# A nanobody against a Dyella fasciclin domain: design review

## The starting design and how it sat

The starting design was a 126-residue nanobody (VHH) directed at a fasciclin domain-containing protein from Dyella. All structures and outcomes here were predictions, with no binding experiment behind them.

Target sequence: MITQVNNHKSHYTLVDLIDSSGPFTILRRALDIAGLSVMLSASGPYTLFAPNDRAFAKLPKGTVEHWLRAENRSDLLSVLKYHIFPGLASSADVGTMSHPKMLQGQATFITKEGDRIRIDGSNLIGVDMVSSNGVIHMIDTVMQPWHE

Starting design: EVQLVESGGGLVQAGDSLRLSCTASGRTSLIPITAWFRQAPGKEREFVSVIRWASGSTDYADSVRGRFSISADSAKNTVYLQMNSLKPEDTAVYYCAVSFFPSLSDLSDEDEYNHWGQGTQVTVSS

Predicted complex (target, then binder):
Amino acid sequence: MITQVNNHKSHYTLVDLIDSSGPFTILRRALDIAGLSVMLSASGPYTLFAPNDRAFAKLPKGTVEHWLRAENRSDLLSVLKYHIFPGLASSADVGTMSHPKMLQGQATFITKEGDRIRIDGSNLIGVDMVSSNGVIHMIDTVMQPWHE
Amino acid sequence: EVQLVESGGGLVQAGDSLRLSCTASGRTSLIPITAWFRQAPGKEREFVSVIRWASGSTDYADSVRGRFSISADSAKNTVYLQMNSLKPEDTAVYYCAVSFFPSLSDLSDEDEYNHWGQGTQVTVSS
Repeated sequence: MITQVNNHKSHYTLVDLIDSSGPFTILRRALDIAGLSVMLSASGPYTLFAPNDRAFAKLPKGTVEHWLRAENRSDLLSVLKYHIFPGLASSADVGTMSHPKMLQGQATFITKEGDRIRIDGSNLIGVDMVSSNGVIHMIDTVMQPWHE
Repeated sequence: EVQLVESGGGLVQAGDSLRLSCTASGRTSLIPITAWFRQAPGKEREFVSVIRWASGSTDYADSVRGRFSISADSAKNTVYLQMNSLKPEDTAVYYCAVSFFPSLSDLSDEDEYNHWGQGTQVTVSS
């Protein structure tokens, strides 16, 4: 049984794809500052629920600047790990989940209405970008971990 | 790094045809979807047409359906927009855009596209 993908198999890691996918400039910088780029370049498999730049723009003014300051690095790391699922999850796999545990440690909540999939209320607006070490799904809002 | 270069725009008369080209370079093996958008002066950018590379399936905005045809040449990394029966209302800057995601929730939403060309002007005189 052949399980290998054809010409679509990526030689690019999750970080390579975020770097080359123009709408992820804030996410790419945040991953670097938080120190997650090495992990996402070298290990896996992971599924990244990637907010685009428009998603970050929906946050209250100053939120991204706050996270990027050195004294707030642990908060940034927590937020970013909340977007990473430790394992491969295609959009079909995600659609069968309810409370996947994220790398950060907390569970997110999946809902599906027809073909529309939401994670913590964020819409998956682009799905199944396959990398050498995982899968990327684009989301339209930034998810934030729970605080009690 | 993907770069997109549009060409083929110009000034034509109503009823004429034009063929636009969008040539991709760089990491082109990552491109499952290419679309055309356009922006008329003073208006928001709007969807024109899309092609999915793997299946060859296409779609069109209602305003151009039946007049415009999108096609692809994988050997040249080029997508074409054949525009027939042009109208003054088709006057706009035409942009090609690509997505690295094989499936998008709304093919007409410009925010779901990753890279854009600089655009080519099409002017249709009455």

Numbering is sequential along each chain and follows no antibody scheme.

CDR3 supplied most of the interface. Its F101 lay in a largely hydrophobic patch formed by target F24, G126, V127, M129, I136, H137 and M138. Binder S103 and S105 made backbone hydrogen bonds with V127 and I125 on a target strand, while binder D109 and D111 formed salt bridges with target R54. From CDR1, R27 and L30 rested against target Y12.

Each mutant was built on and compared with the working design, initially this sequence.

## CDR1 and the end of CDR3

The first mutant combined L to T at position 30, D to S at position 109 and N to D at position 114, and predicted binding got far worse. It could not be placed reliably on the target. The replaced residues had supplied packing against target Y12, S21 and P23 and a salt bridge to R54, but no single change could be blamed.

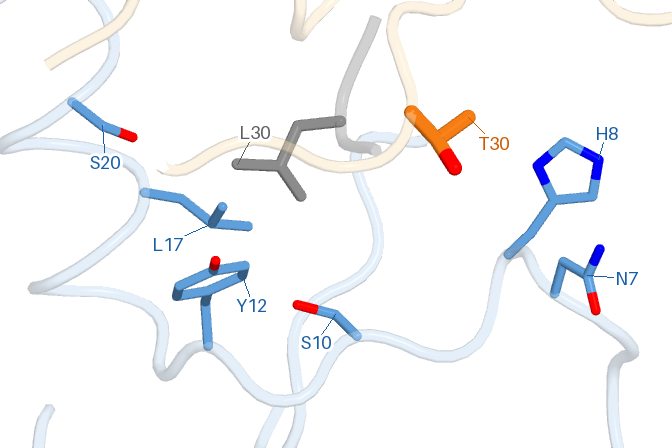
L to T at position 30, overlaid on the earlier pose near target Y12 and L17, with the old side chain gray, the new one orange and target residues blue. Only one of the repeated predictions is pictured each time, with dashes for its possible hydrogen bonds; the text counts only contacts that most of the models share.

## CDR3 along the target strand and beside R54

Against the working design, P to S at position 102 was predicted to give a better binder. Proline had leaned on target D128. In a shifted pose, serine hydrogen-bonded to the backbones of target V127 and D128, although binder N114 and H115 loosened from target S21 and S20. Serine has the backbone NH that proline lacks, which probably suited strand pairing. The change was kept.

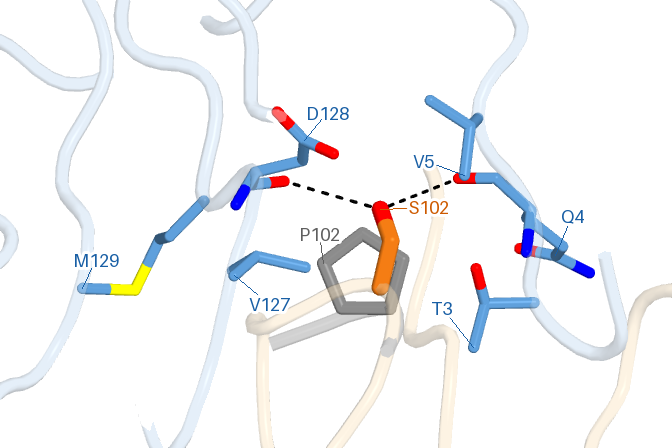
P to S at position 102, with target V127, D128 and M129.

Together, E to L at position 112 and N to F at position 114 were expected to strengthen the complex. Leucine kept glutamate's contacts with target I125 and M138 without bringing a charge to them. The pose shifted, and phenylalanine settled against target P23, F24, M129 and M138, where asparagine had only grazed the surface. Either could have improved the hydrophobic fit, and both were carried forward.

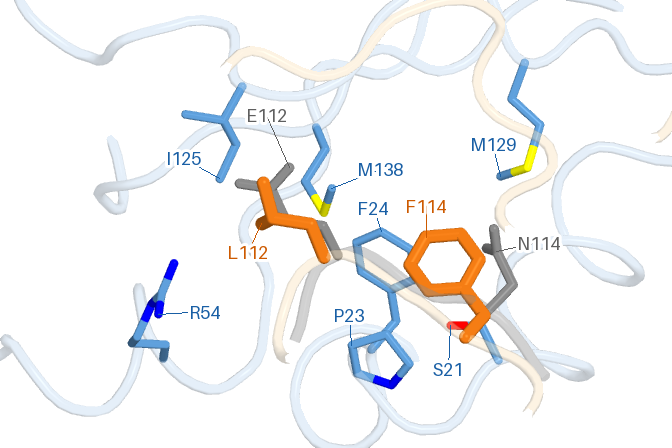
E to L at position 112 and N to F at position 114, with target P23, F24, I125 and M138.

With E to A at position 110, the nanobody was predicted to bind about as strongly as before. Neither residue made a lasting contact with the target, so this charge seemed to matter little. The working design retained E110.

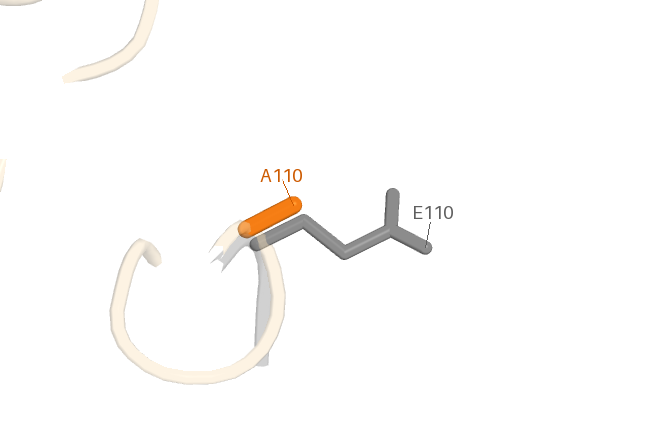
E to A at position 110, with no target residue close enough to draw.

Modeling suggested that, upon L to I at position 112, the binder lost much of its affinity. Isoleucine held target M138 but lost I125, and the pose moved. Binder S105 also lost its backbone bond and packing with I125, and binder S102 its bond to target D128. Branching nearer the backbone may have fitted poorly enough to disturb the strand pairing. Leucine stayed.

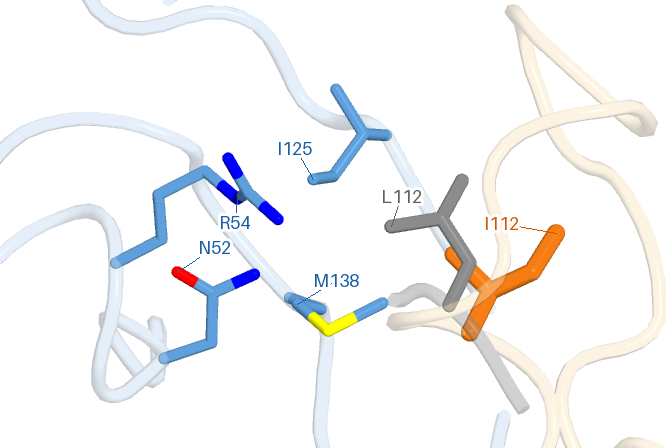
L to I at position 112, with target I125 and M138.

When it came to S to E at position 102 with S to G at position 105, predicted binding got worse. Glutamate kept the backbone bond to target V127 but not the bond to D128, and glycine let go of target I125. The shifted pose gained contacts elsewhere but lost, among others, binder S103's strand bond and D109's salt bridge. Weaker strand pairing was a plausible cause, and neither change was kept.

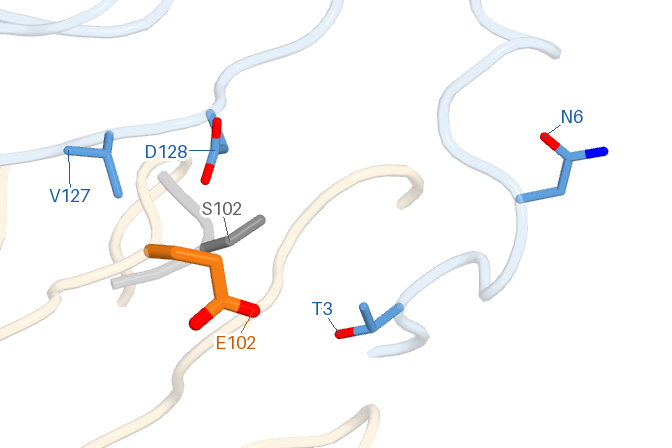
S to E at position 102, with target V127 and D128.

Compared with the working design, a mutant carrying P to A at position 32, S to R at position 103 and D to E at position 111 was predicted to bind better. Arginine preserved the backbone bond to target V127 and added packing against it, probably through its long aliphatic stem. Glutamate maintained the salt bridge and packing with target R54, while position 32 had no stable contact before or after. Binder L30 gained target L17, and binder F114 lost target F24. All three changes were carried forward, their separate contributions unknown.

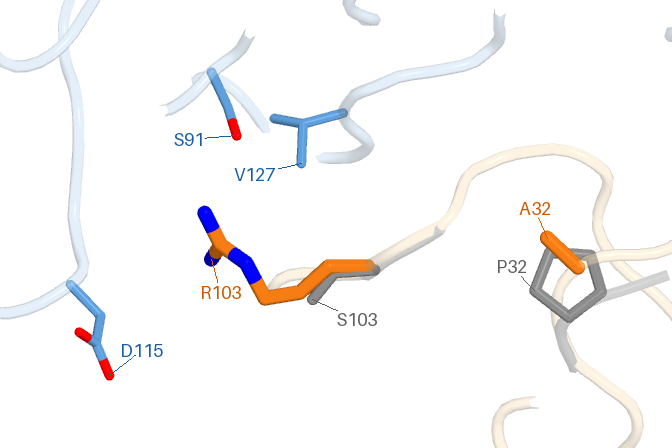
S to R at position 103 and P to A at position 32, with target S91, D115 and V127.

The change of L to H at position 104 was expected to weaken the complex greatly. Leucine had only brushed target I125 and G126, whereas histidine hydrogen-bonded to target S91 and lay against D115. The pose shifted, binder R103 traded target V127 for I125, and binder S102 lost its bond to target D128. The new contacts apparently pulled the loop out of register, and the mutant was dropped.

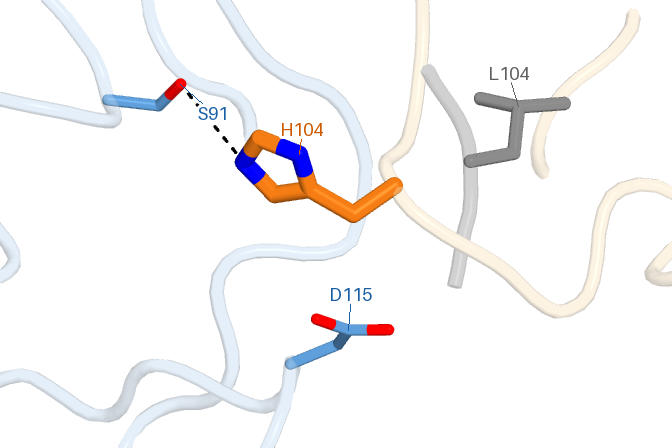
L to H at position 104, with the old binder overlaid on the new pose near target S91 and D115.

## The hydrophobic patch and the Y12 surface

Given F to S at position 101, L to N at position 104 and F to L at position 114, the nanobody was predicted to bind far less strongly. No dependable pose emerged. Removing the rings that had covered the target's hydrophobic patch and its S21 and P23 was a likely cause, though the changes were not separated. None was kept.

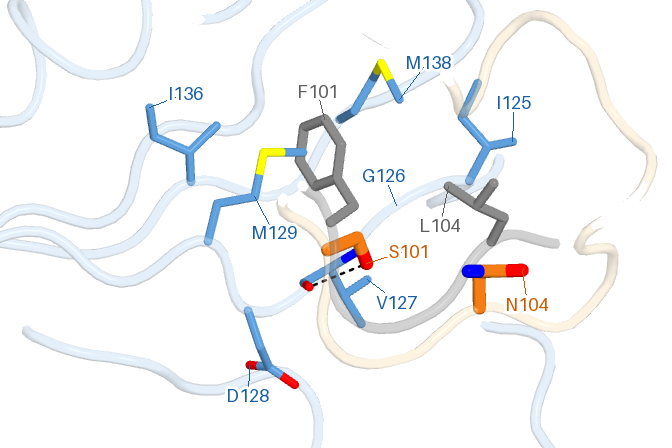
F to S at position 101 and L to N at position 104, with target I125, V127, M129 and I136.

Modeling suggested that, upon L to P at position 30 and L to F at position 112, the binder roughly retained its affinity. Proline still met target Y12 and L17, and phenylalanine still met target I125 and M138. Position 112 therefore seemed to have room for a ring, pointing to shape as isoleucine's problem. The working design stayed as it was.

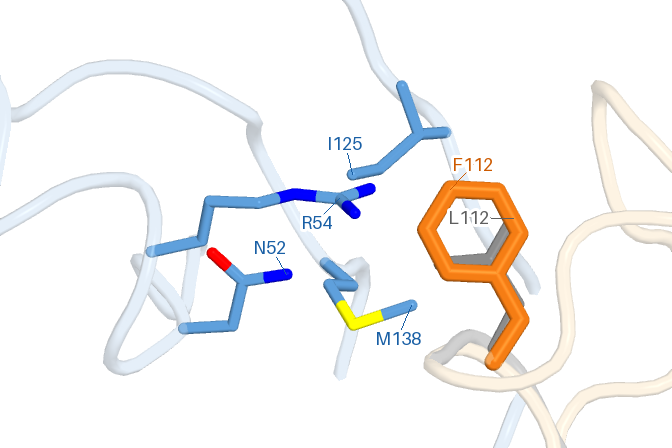
L to F at position 112, with target I125 and M138.

As for F to I at position 101, S to M at position 102 and H to S at position 115, predicted binding got far worse. Isoleucine no longer reached target F24, I136 or H137, and methionine lay against target D128 without serine's hydrogen bond. Histidine had only skimmed target S20, so an underfilled patch or the missing bond seemed likelier causes. The mutant was set aside.

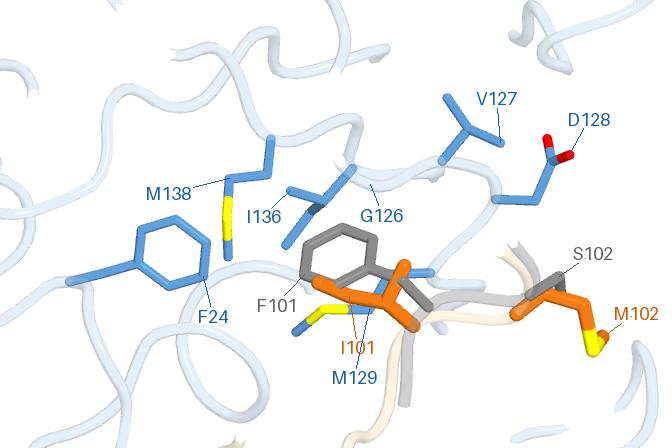
F to I at position 101 and S to M at position 102, with target F24, D128 and I136.

Against the working design, L to F at position 30 with F to Y at position 100 was predicted to leave a poorer binder. Position 30 still touched target Y12 and L17, and position 100 target M129, while binder F114 exchanged target S21 for F24. These contacts did not explain the decline. Neither change was adopted.

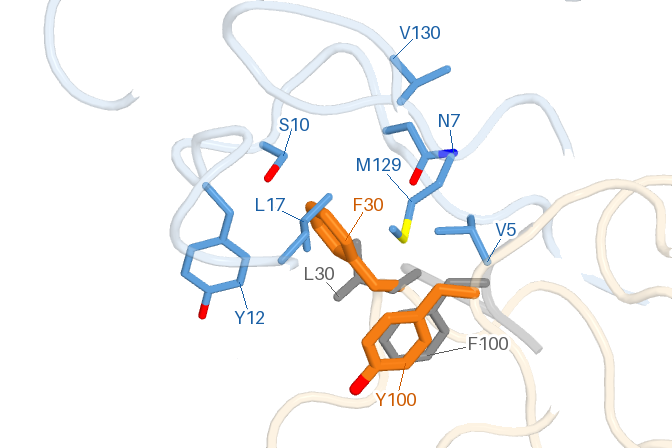
L to F at position 30 and F to Y at position 100, with target Y12, L17 and M129.

Pairing L to I at position 30 with F to W at position 101 was expected to weaken the complex severely. Tryptophan reached the same residues as phenylalanine, but isoleucine lost target L17. Binder E111, L112 and F114 lost packing against target R54, I125 and S21, respectively. The larger ring may have strained the neighboring fit, although it was not tested alone. The pair was discarded.

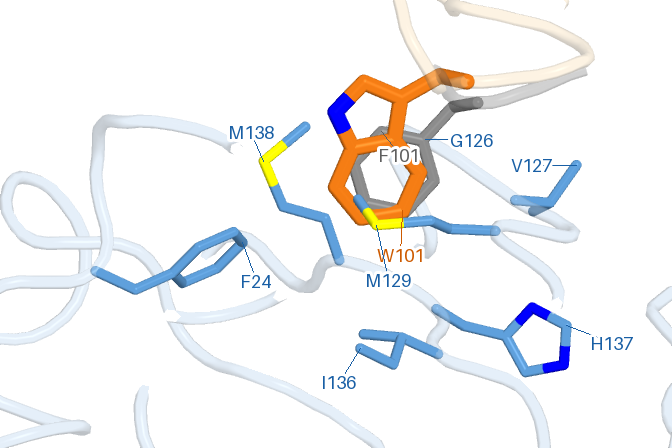
F to W at position 101, with target F24, M129, I136 and M138.

With L to W at position 30 and F to Y at position 101, the nanobody was predicted to bind much less strongly. Tryptophan added target V130 and S131 to leucine's contacts, but tyrosine lost target F24 and H137, and binder S102 lost its bond to target D128. A hydroxyl may have been unwelcome in the hydrophobic patch, or tryptophan too bulky. The working design stood.

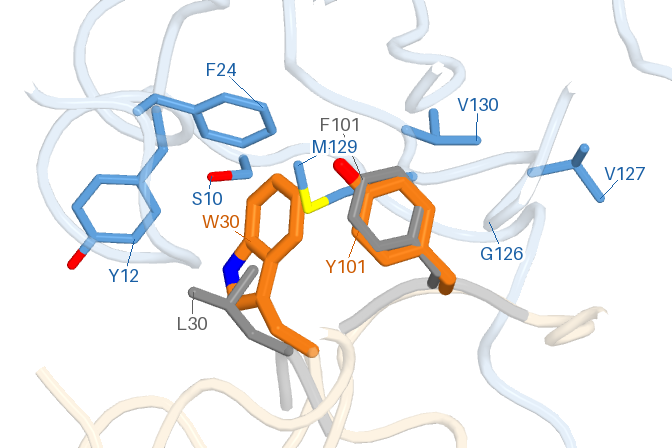
F to Y at position 101 and L to W at position 30, with target Y12, F24, M129 and V130.

## The target surface from Y12 to P23

Modeling suggested that, upon R to H at position 27 and L to R at position 30, the binder lost affinity. Histidine hydrogen-bonded to target Y12, replacing arginine's packing there and its bond to target S20. The new R30 kept leucine's contacts and bonded to the backbone of target V130. These gains apparently did not repay the losses, and neither change was kept.

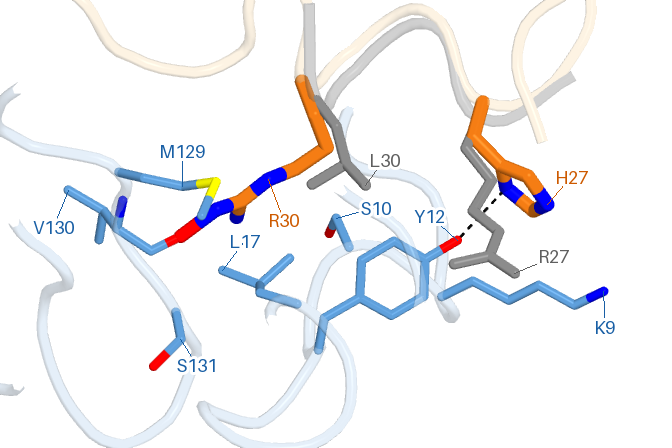
R to H at position 27 and L to R at position 30, with target Y12, L17 and V130.

When it came to F to H at position 114, predicted binding got worse. Phenylalanine had rested on target S21 and P23, whereas histidine made only glancing contact with target G22, F24 and M129. The smaller, more polar ring probably covered this surface less well. Phenylalanine stayed.

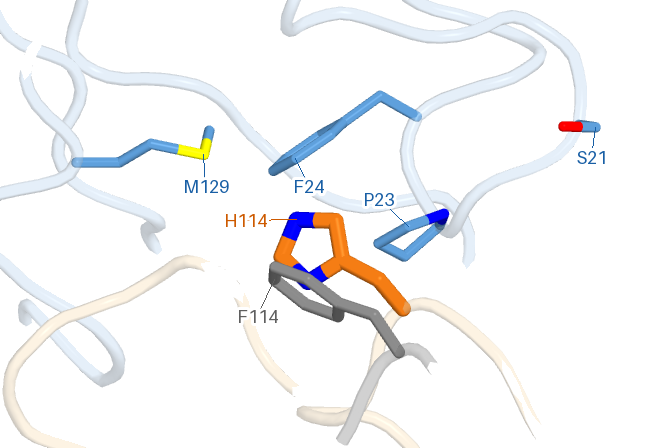
F to H at position 114, with target S21, P23, F24 and M129.

## The whole interface

The best design carried P to A at position 32, P to S at 102, S to R at 103, D to E at 111, E to L at 112 and N to F at 114. It was predicted to bind far better than the start, with a confidently modeled interface.

Final design: EVQLVESGGGLVQAGDSLRLSCTASGRTSLIAITAWFRQAPGKEREFVSVIRWASGSTDYADSVRGRFSISADSAKNTVYLQMNSLKPEDTAVYYCAVSFFSRLSDLSDEELYFHWGQGTQVTVSS

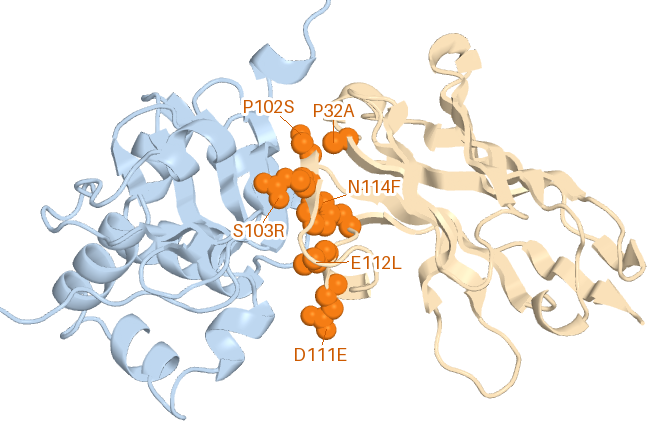
The final complex, with the target pale blue, the binder pale orange and side chains that differ from the start as orange spheres.

The predictions favored a CDR3 that laid phenylalanine 101 in the hydrophobic patch and paired its backbone with the target strand from I125 to D128. Serine was favored over proline at binder position 102, alongside R103, L104 and S105. Position 112 suited leucine or phenylalanine against target I125 and M138, and position 114 suited phenylalanine near target P23. The best design also kept acidic residues at 109 and 111 facing target R54, and its own R27 and L30 against target Y12.

The predictions disfavored isoleucine at binder position 112 and histidine at 104 or 114, each tested alone. Every mutant replacing F101 fared far worse, although each carried other changes too. Above all, the models favored preserving the strand hydrogen bonds: mutants that lost them were predicted to bind worse even when they gained contacts elsewhere.